Side chain edits in an antibody Fv designed against 11664_t:CDS:1

One glutamine stands out on 11664_t:CDS:1, a protein from Glomeromycetes fungi. It lies in a loop, and in the starting design two loops of an antibody Fv met around it. Nobody measured binding here: all structures and outcomes were computed by a prediction model.

Target: MAKPVEFVDAENLAELIKDPTKEPGKDYLVVDVRDDDYVCGHIPGAINIPSHTLADEVNKLIDNYGQVPEIFFHCALSQQRGPSSARVYSETLLQKDTKTSQKIQILRGGFVQWQEKYKDDPQLVEDYDKDAWEQMEYY

Starting design: VH: QVQLVQSGAEVKKPGASVKVSCKAFGYTFTYGLFHWVRQAPGQGLEWVGWITVDDGYTRYAQKFQGRVTMTRDTSISTAYMELSRLRSDDTAVYYCARDSPDPDIPGMAYWGQGTMVTVSS VL: DIQMTQSPSSVSASVGDRVTIACQASQSIKNNVNWYQQRPGKAPQLLIYKASNLLSGVPSRFSGSGSGTDFTLTINSLQPEDFATYYCQQDRSNSWTFGGGTKLEIK

Predicted structure:
Amino acid sequence: MAKPVEFVDAENLAELIKDPTKEPGKDYLVVDVRDDDYVCGHIPGAINIPSHTLADEVNKLIDNYGQVPEIFFHCALSQQRGPSSARVYSETLLQKDTKTSQKIQILRGGFVQWQEKYKDDPQLVEDYDKDAWEQMEYY
Amino acid sequence: QVQLVQSGAEVKKPGASVKVSCKAFGYTFTYGLFHWVRQAPGQGLEWVGWITVDDGYTRYAQKFQGRVTMTRDTSISTAYMELSRLRSDDTAVYYCARDSPDPDIPGMAYWGQGTMVTVSS
Amino acid sequence: DIQMTQSPSSVSASVGDRVTIACQASQSIKNNVNWYQQRPGKAPQLLIYKASNLLSGVPSRFSGSGSGTDFTLTINSLQPEDFATYYCQQDRSNSWTFGGGTKLEIK
Repeated sequence: MAKPVEFVDAENLAELIKDPTKEPGKDYLVVDVRDDDYVCGHIPGAINIPSHTLADEVNKLIDNYGQVPEIFFHCALSQQRGPSSARVYSETLLQKDTKTSQKIQILRGGFVQWQEKYKDDPQLVEDYDKDAWEQMEYY
Repeated sequence: QVQLVQSGAEVKKPGASVKVSCKAFGYTFTYGLFHWVRQAPGQGLEWVGWITVDDGYTRYAQKFQGRVTMTRDTSISTAYMELSRLRSDDTAVYYCARDSPDPDIPGMAYWGQGTMVTVSS
Repeated sequence: DIQMTQSPSSVSASVGDRVTIACQASQSIKNNVNWYQQRPGKAPQLLIYKASNLLSGVPSRFSGSGSGTDFTLTINSLQPEDFATYYCQQDRSNSWTFGGGTKLEIK
């Protein structure tokens, strides 16, 4: 059976990022699946794999990061692209019979709620464009 | 087959509130967006706002701020829109709509049948 | 808010005709435009997303094009069922907006 995929609160990921003993890509990985709405900021250390390309990229993603203890998927709101991408990842792990204890998680609230909470913290938001964000608001 | 079924028509007086429901069938009601869109008689479509199913996060069009409340009850697969302090120009058909389960398809792929709300003064 | 200006507001055409409907955004929205058809007395239906992609099941006589601020919906060889009102809608921002609509009437 495919590994479970769960929503987790932003505080859980923020603790990992703030922990000086944890490294992105080694101890945790954030996969931002936004496409042309991947603008006005992102979570530091996240990789961007637009959701429409994930099926083509998923084998490489597993090969490179399938043994990272925790992986987090998100989009703007984590209501469609995030959950679907996490499901594709989990199902591909099963299809490939990949042996891993990796926790597969969805960042609740996506980047919209993340930036609302953490926009003033450069450890938690990178390349933030306050003026563009306030003008447009992404989901 | 995805289907959104809305509550029946309402007649209200100015100053009252109305709460419209939208029940989802044939679709997993654990995450995604519900939108509400209204259409006054003979007029165009007007987006009212959306709510995330997962945690109930809302975004409303500016003209409805302070008068609209969107909620959902995941246990019965139902979204709600409540509009308060009604006035005659709130008379419209109110639609609920959902995005596609396909993450590469934005937009409102599934629509309810609409709920006529009439505000008579 | 991003304003979406649709033109024309109405058009009369015959079965078999080609019709083009325009939509202009008040600022660049890249390809974040969706098109809807609303038949009389019915809820709207999504036709086109991301400016040019047809939703599964939409007839190939429909096409969309454009990017940035200028977008078009084209219907080739109109059929009786195409007489409806068409709306563009932007989803670039968190505050979604529709164009004013274009009513396509049978001549």

Numbering is sequential along each chain, with no antibody scheme applied. Binder residues carry VH or VL, while unprefixed ones, like that glutamine, Q79, are the target's. Each trial edited the best design so far, called the template.

Trial 1 made VH T52Q in CDR-H2, where threonine rested against Q79. Once the edit was introduced, the Fv became a weaker binder in the prediction. It had no reliable placement on the target, perhaps because the longer side chain lacked room.

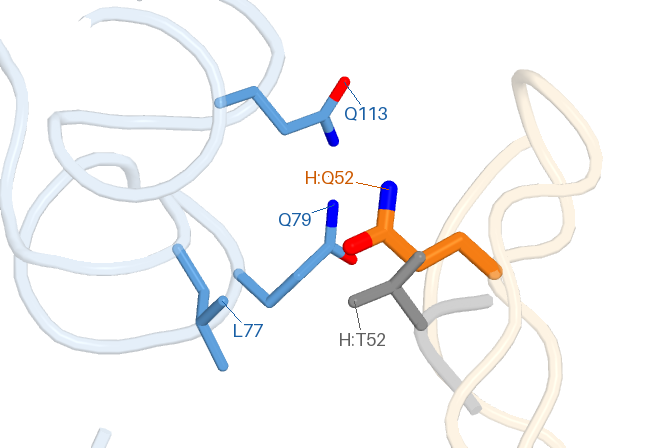
VH T52Q, with the old side chain in gray, the new one in orange, and target residues L77, Q79 and Q113 in blue. In every panel, a dashed line is a polar contact in that particular model; a bond that most other predictions lack is treated as absent in the text.

Trial 2, VH L33D, replaced a CDR-H1 leucine that touched L77. In silico, the edit lowered affinity. The model could not settle on a complex, and putting a charge against a hydrophobic side chain is a plausible cause.

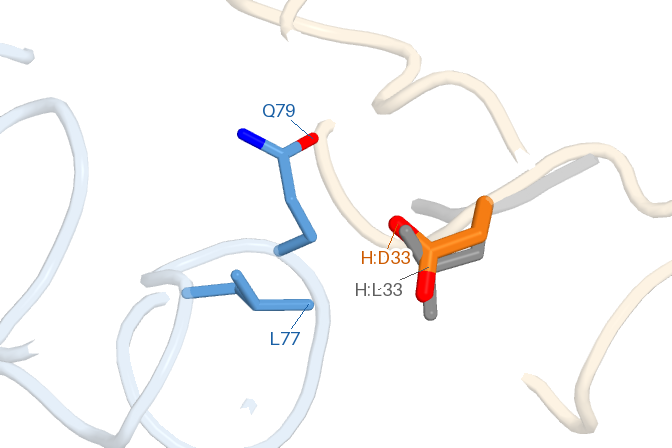
VH L33D, laid onto the earlier pose, with target L77 and Q79.

Trial 3 tried VH G32Y next door, where the glycine backbone hydrogen-bonded to Q79. The change was predicted to hurt binding. The arrangement became uncertain, possibly because a ring obstructed the backbone's close approach.

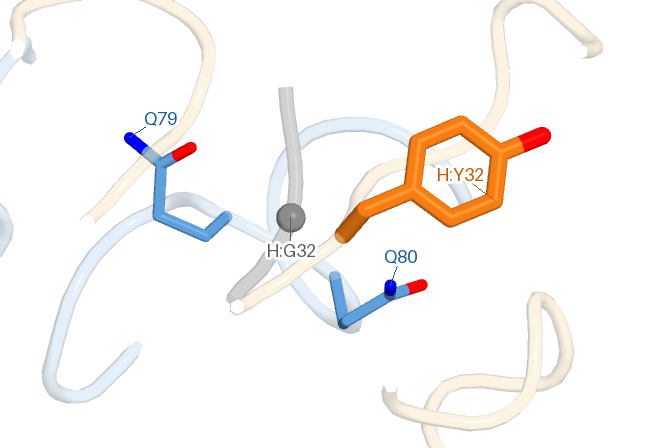
VH G32Y, laid onto the earlier pose, with target Q79 and Q80.

Trial 4, VL R92W, altered a CDR-L3 arginine that only grazed D36, M136 and Y138. With tryptophan in place, the Fv was expected to bind more weakly. No dependable complex emerged, and such faint original contacts explain little, though the charge near D36 may have mattered.

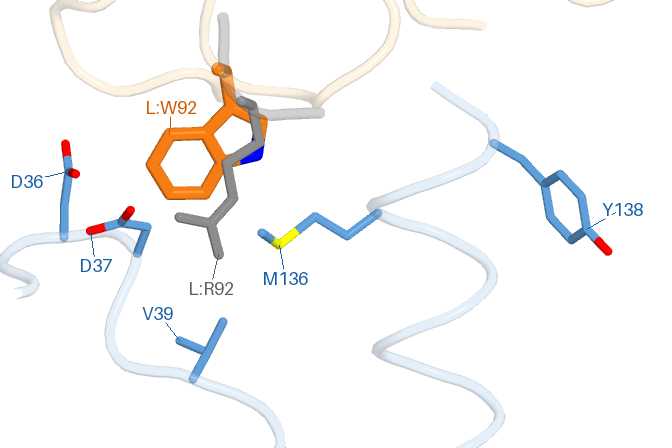
VL R92W with target D36, D37, V39, M136 and Y138.

Trial 5 made VL K30R in CDR-L1, where lysine brushed D36. Computed affinity rose, and this variant became the template. The arginine hydrogen-bonded to H52, probably helped by its longer reach and additional donors. Elsewhere, VL S93 met Y138, and VL N94 lost a hydrogen bond to the E137 backbone.

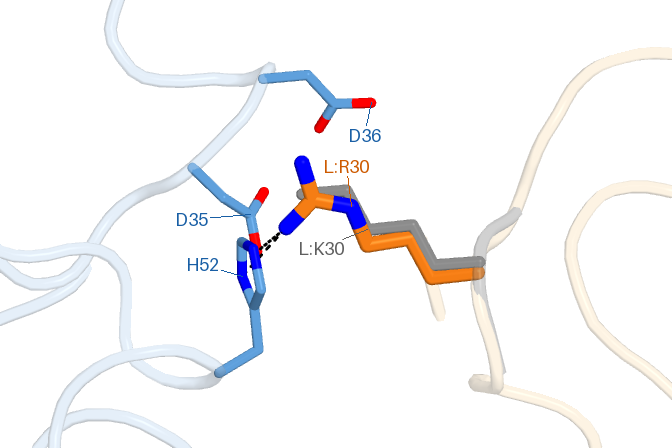
VL K30R, with the old binder laid onto the new pose, beside target D35, D36 and H52.

Trial 6, VH R59I, replaced a CDR-H2 arginine that formed a salt bridge with E116. The change badly hurt predicted binding. The Fv could not be placed with confidence, likely because isoleucine offers an acidic neighbor no charge to pair with.

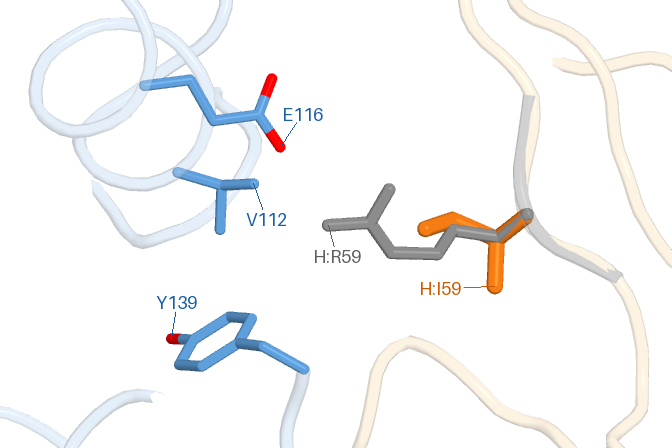
VH R59I, laid onto the earlier pose, with target V112, E116 and Y139.

Trial 7 made VH D55N in CDR-H2, where aspartate hydrogen-bonded to Q113. Once asparagine was introduced, the Fv became a tighter binder in the model, and the edit joined the template. The amide kept that bond and also lay against R108. Removing a negative charge beside VH D54 may have eased repulsion while preserving shape.

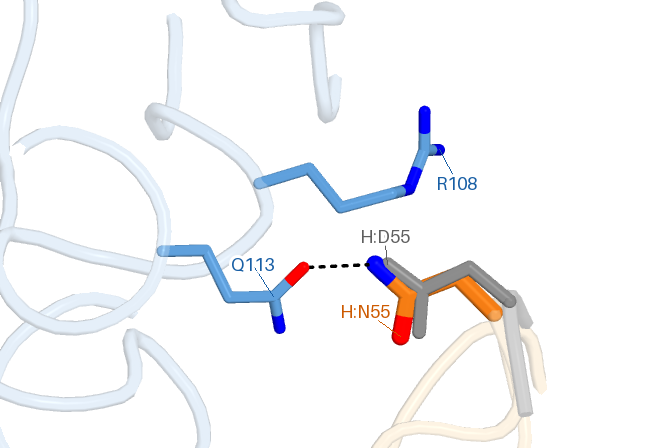
VH D55N with target R108 and Q113.

Trial 8, VH Y31N, exchanged a CDR-H1 tyrosine lying against F7, Q79 and P83. In silico, affinity was about the same, and the template stayed as it was. Asparagine touched only F7, suggesting that the ring's other contacts contributed little.

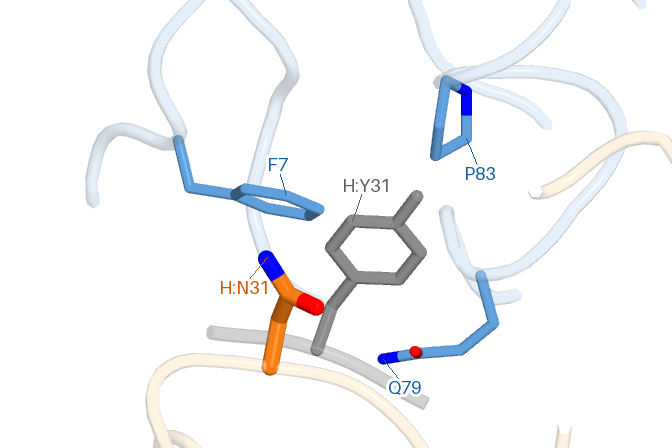
VH Y31N with target F7, Q79 and P83.

Trial 9 tried VH R59S, at an arginine that now paired with E137. The change hurt modelled binding severely and left the complex ill defined. A small polar residue had fared like a hydrophobic one, pointing to the lost charge and reach.

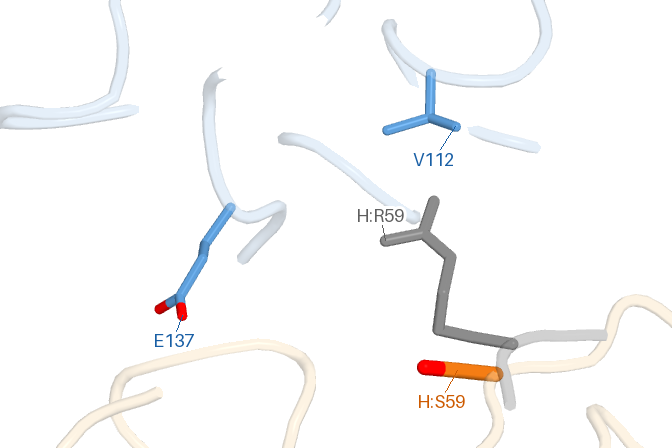
VH R59S with target V112 and E137.

Trial 10 made VL R92Y. In this template, the arginine formed salt bridges with D35 and D36, while lying near the similarly charged R81. With tyrosine there, the Fv became a far weaker predicted binder, with no trustworthy placement. Losing the salt bridges probably outweighed any relief from repulsion.

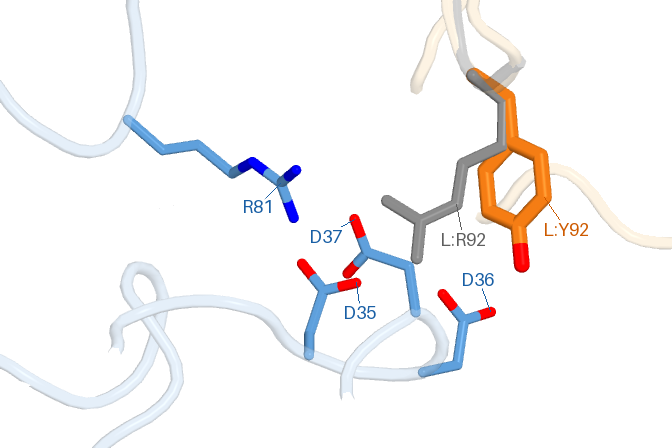
VL R92Y, laid onto the earlier pose, with target D35, D36, D37 and R81.

Trial 11, VH Y57V, changed a CDR-H2 tyrosine that lay along helix residues V112, Q113 and E116 and hydrogen-bonded to E116. The edit lowered computed affinity. Valine reached only Q113 and was presumably too short to cover the helix, a loss that a new hydrogen bond from VH D54 to Q79 did not offset.

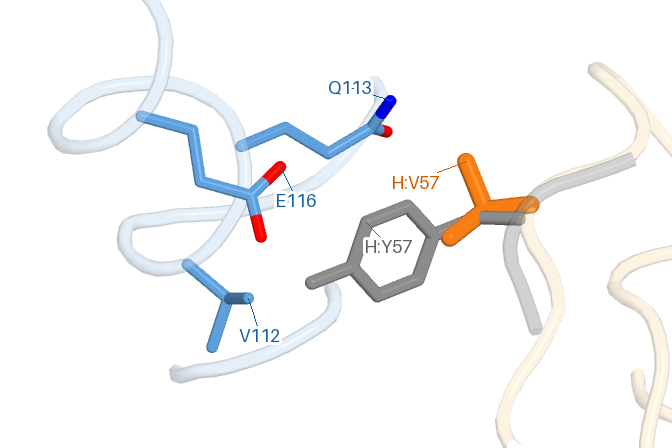
VH Y57V with target V112, Q113 and E116.

Trial 12 made VL N94L in CDR-L3, where asparagine by now only skimmed L77, V112 and E137. The change greatly helped predicted binding and was carried into the template. Leucine nestled against L77, E137, Y138 and Y139, with a hydrogen bond between its backbone and that of E137. A nonpolar side chain likely suited this cluster of leucine and aromatic rings. VH L33 also gained contact with Y139, VH Y57 reached L77, and VH D54 hydrogen-bonded to Q79.

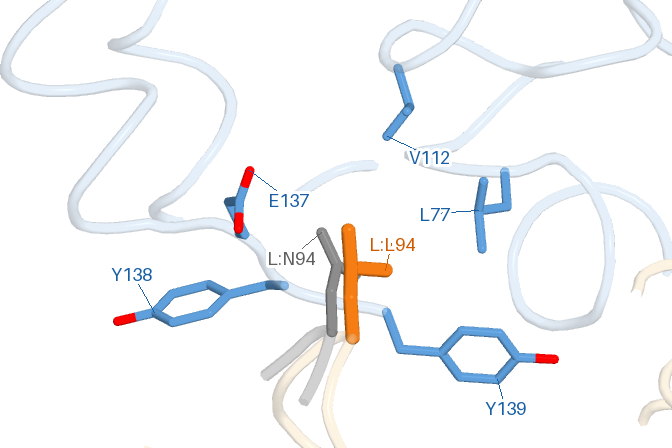
VL N94L with target L77, V112, E137, Y138 and Y139.

Trial 13, VH N55Y, replaced the asparagine that touched R108 and hydrogen-bonded to Q113. Once tyrosine was introduced, the Fv was predicted to bind far more weakly. The new residue met R108, G109 and Q113 and bonded to the L77 backbone, while VH R59 bonded to the Y139 backbone. However, the hydrogen bond to Q113 disappeared, as did contacts of VH L33 with Y139 and VH Y57 with Q113, and the backbone bond from VH P103 to Q80. The ring may have made its own contacts by displacing others.

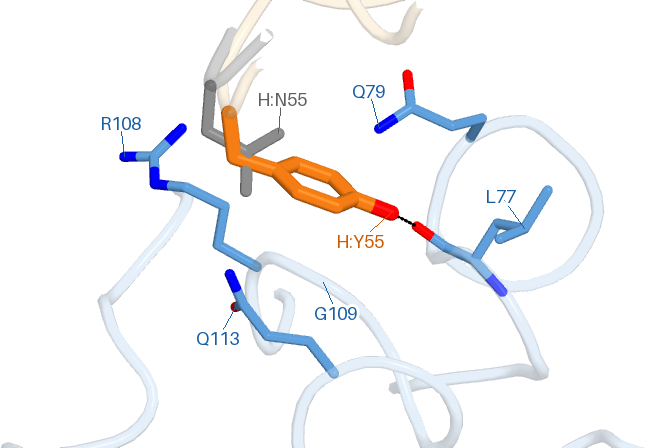
VH N55Y with target L77, Q79, R108, G109 and Q113.

Trial 14 tried VL W96Y in CDR-L3, where tryptophan leaned on Y139. In silico, affinity fell sharply. Tyrosine found no consistent partner, and VH L33 lost Y139, VH D54 its bond to Q79, and VH D102 its salt bridge with R87. The larger indole may have held the target's terminal tyrosine in place, steadying the wider interface.

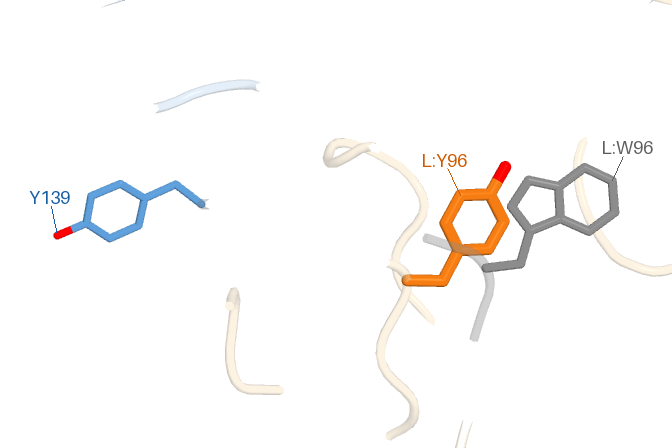
VL W96Y with target Y139.

Trial 15, VH R59Y, returned to the arginine paired with E137. The change was expected to hurt binding heavily, and no convincing complex formed. Even a long side chain able to hydrogen-bond apparently could not stand in for the positive charge.

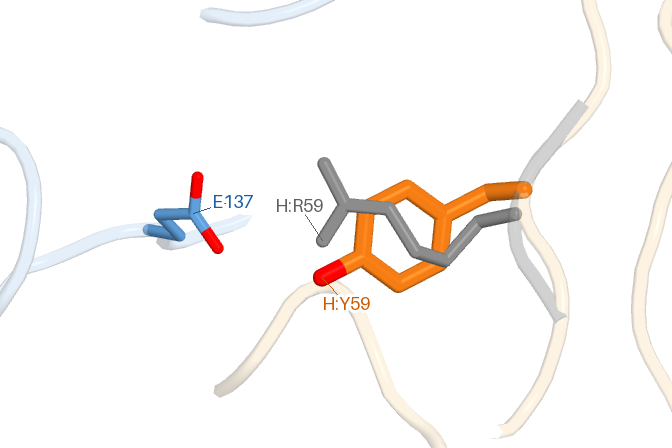
VH R59Y, laid onto the earlier pose, with target E137.

Trial 16 repeated VH G32Y on the current template, whose glycine backbone still bonded to Q79. With this edit, the Fv became a much weaker binder in the model. Tyrosine scarcely reached Q79, VH Y31 came away from Q79 and P83, and VH L33 traded Y139 for Q79. The added bulk seems to have shifted CDR-H1.

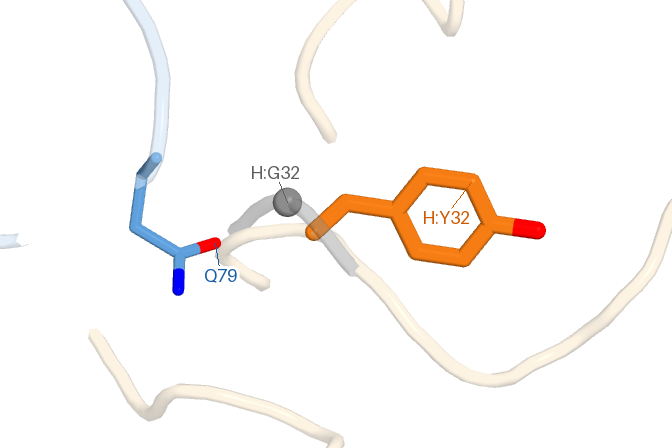
VH G32Y with target Q79.

Trial 17 made VH T52G, at the threonine resting against Q79. Computed affinity dropped steeply, and the Fv's position was left in doubt. Glycine removes the side chain and may loosen the loop. Since glutamine also fared worse, the position probably suits a compact side chain.

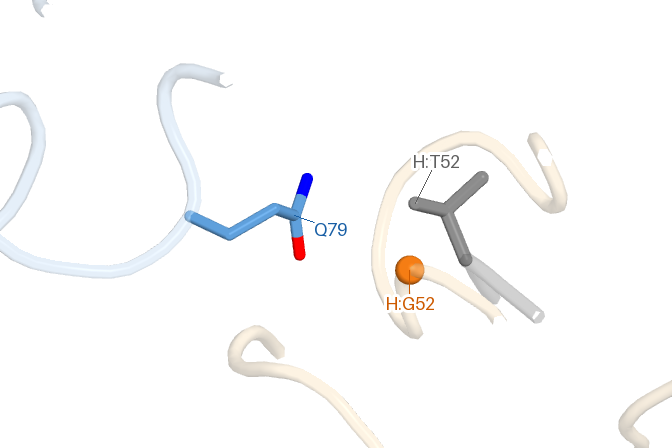
VH T52G with target Q79.

The best design overall came from trial 12 and combined VL K30R, VH D55N and VL N94L. It ranked far above the start, with a confidently predicted interface.

Final design: VH: QVQLVQSGAEVKKPGASVKVSCKAFGYTFTYGLFHWVRQAPGQGLEWVGWITVDNGYTRYAQKFQGRVTMTRDTSISTAYMELSRLRSDDTAVYYCARDSPDPDIPGMAYWGQGTMVTVSS VL: DIQMTQSPSSVSASVGDRVTIACQASQSIRNNVNWYQQRPGKAPQLLIYKASNLLSGVPSRFSGSGSGTDFTLTINSLQPEDFATYYCQQDRSLSWTFGGGTKLEIK

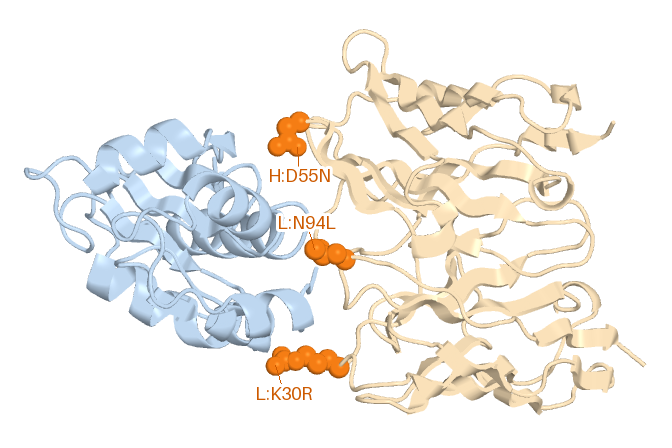
The whole final complex, with the target in pale blue, the binder in pale orange, and side chains that differ from the start as orange spheres.

The predictions favor a binder that covers L77 and the terminal Y138 and Y139 with nonpolar side chains, notably leucine at VL 94, tryptophan at VL 96 and leucine at VH 33. They favor arginine facing the acidic patches, at VH 59 for E116 or E137, and at VL 30 and VL 92 for D35 and D36, with VL 30 also reaching H52. Along the helix around Q113, they prefer tyrosine at VH 57 and a small neutral amide at VH 55.

Around Q79, the modelled fit calls for glycine at VH 32 and threonine at VH 52, although VH 31 tolerated asparagine. The edits to avoid, on these predictions, are removing the arginines at VH 59 or VL 92, putting an acid against L77, trimming the side chains at VH 52, VH 57 or VL 96, and adding bulk at VH 32, VH 52 or VH 55.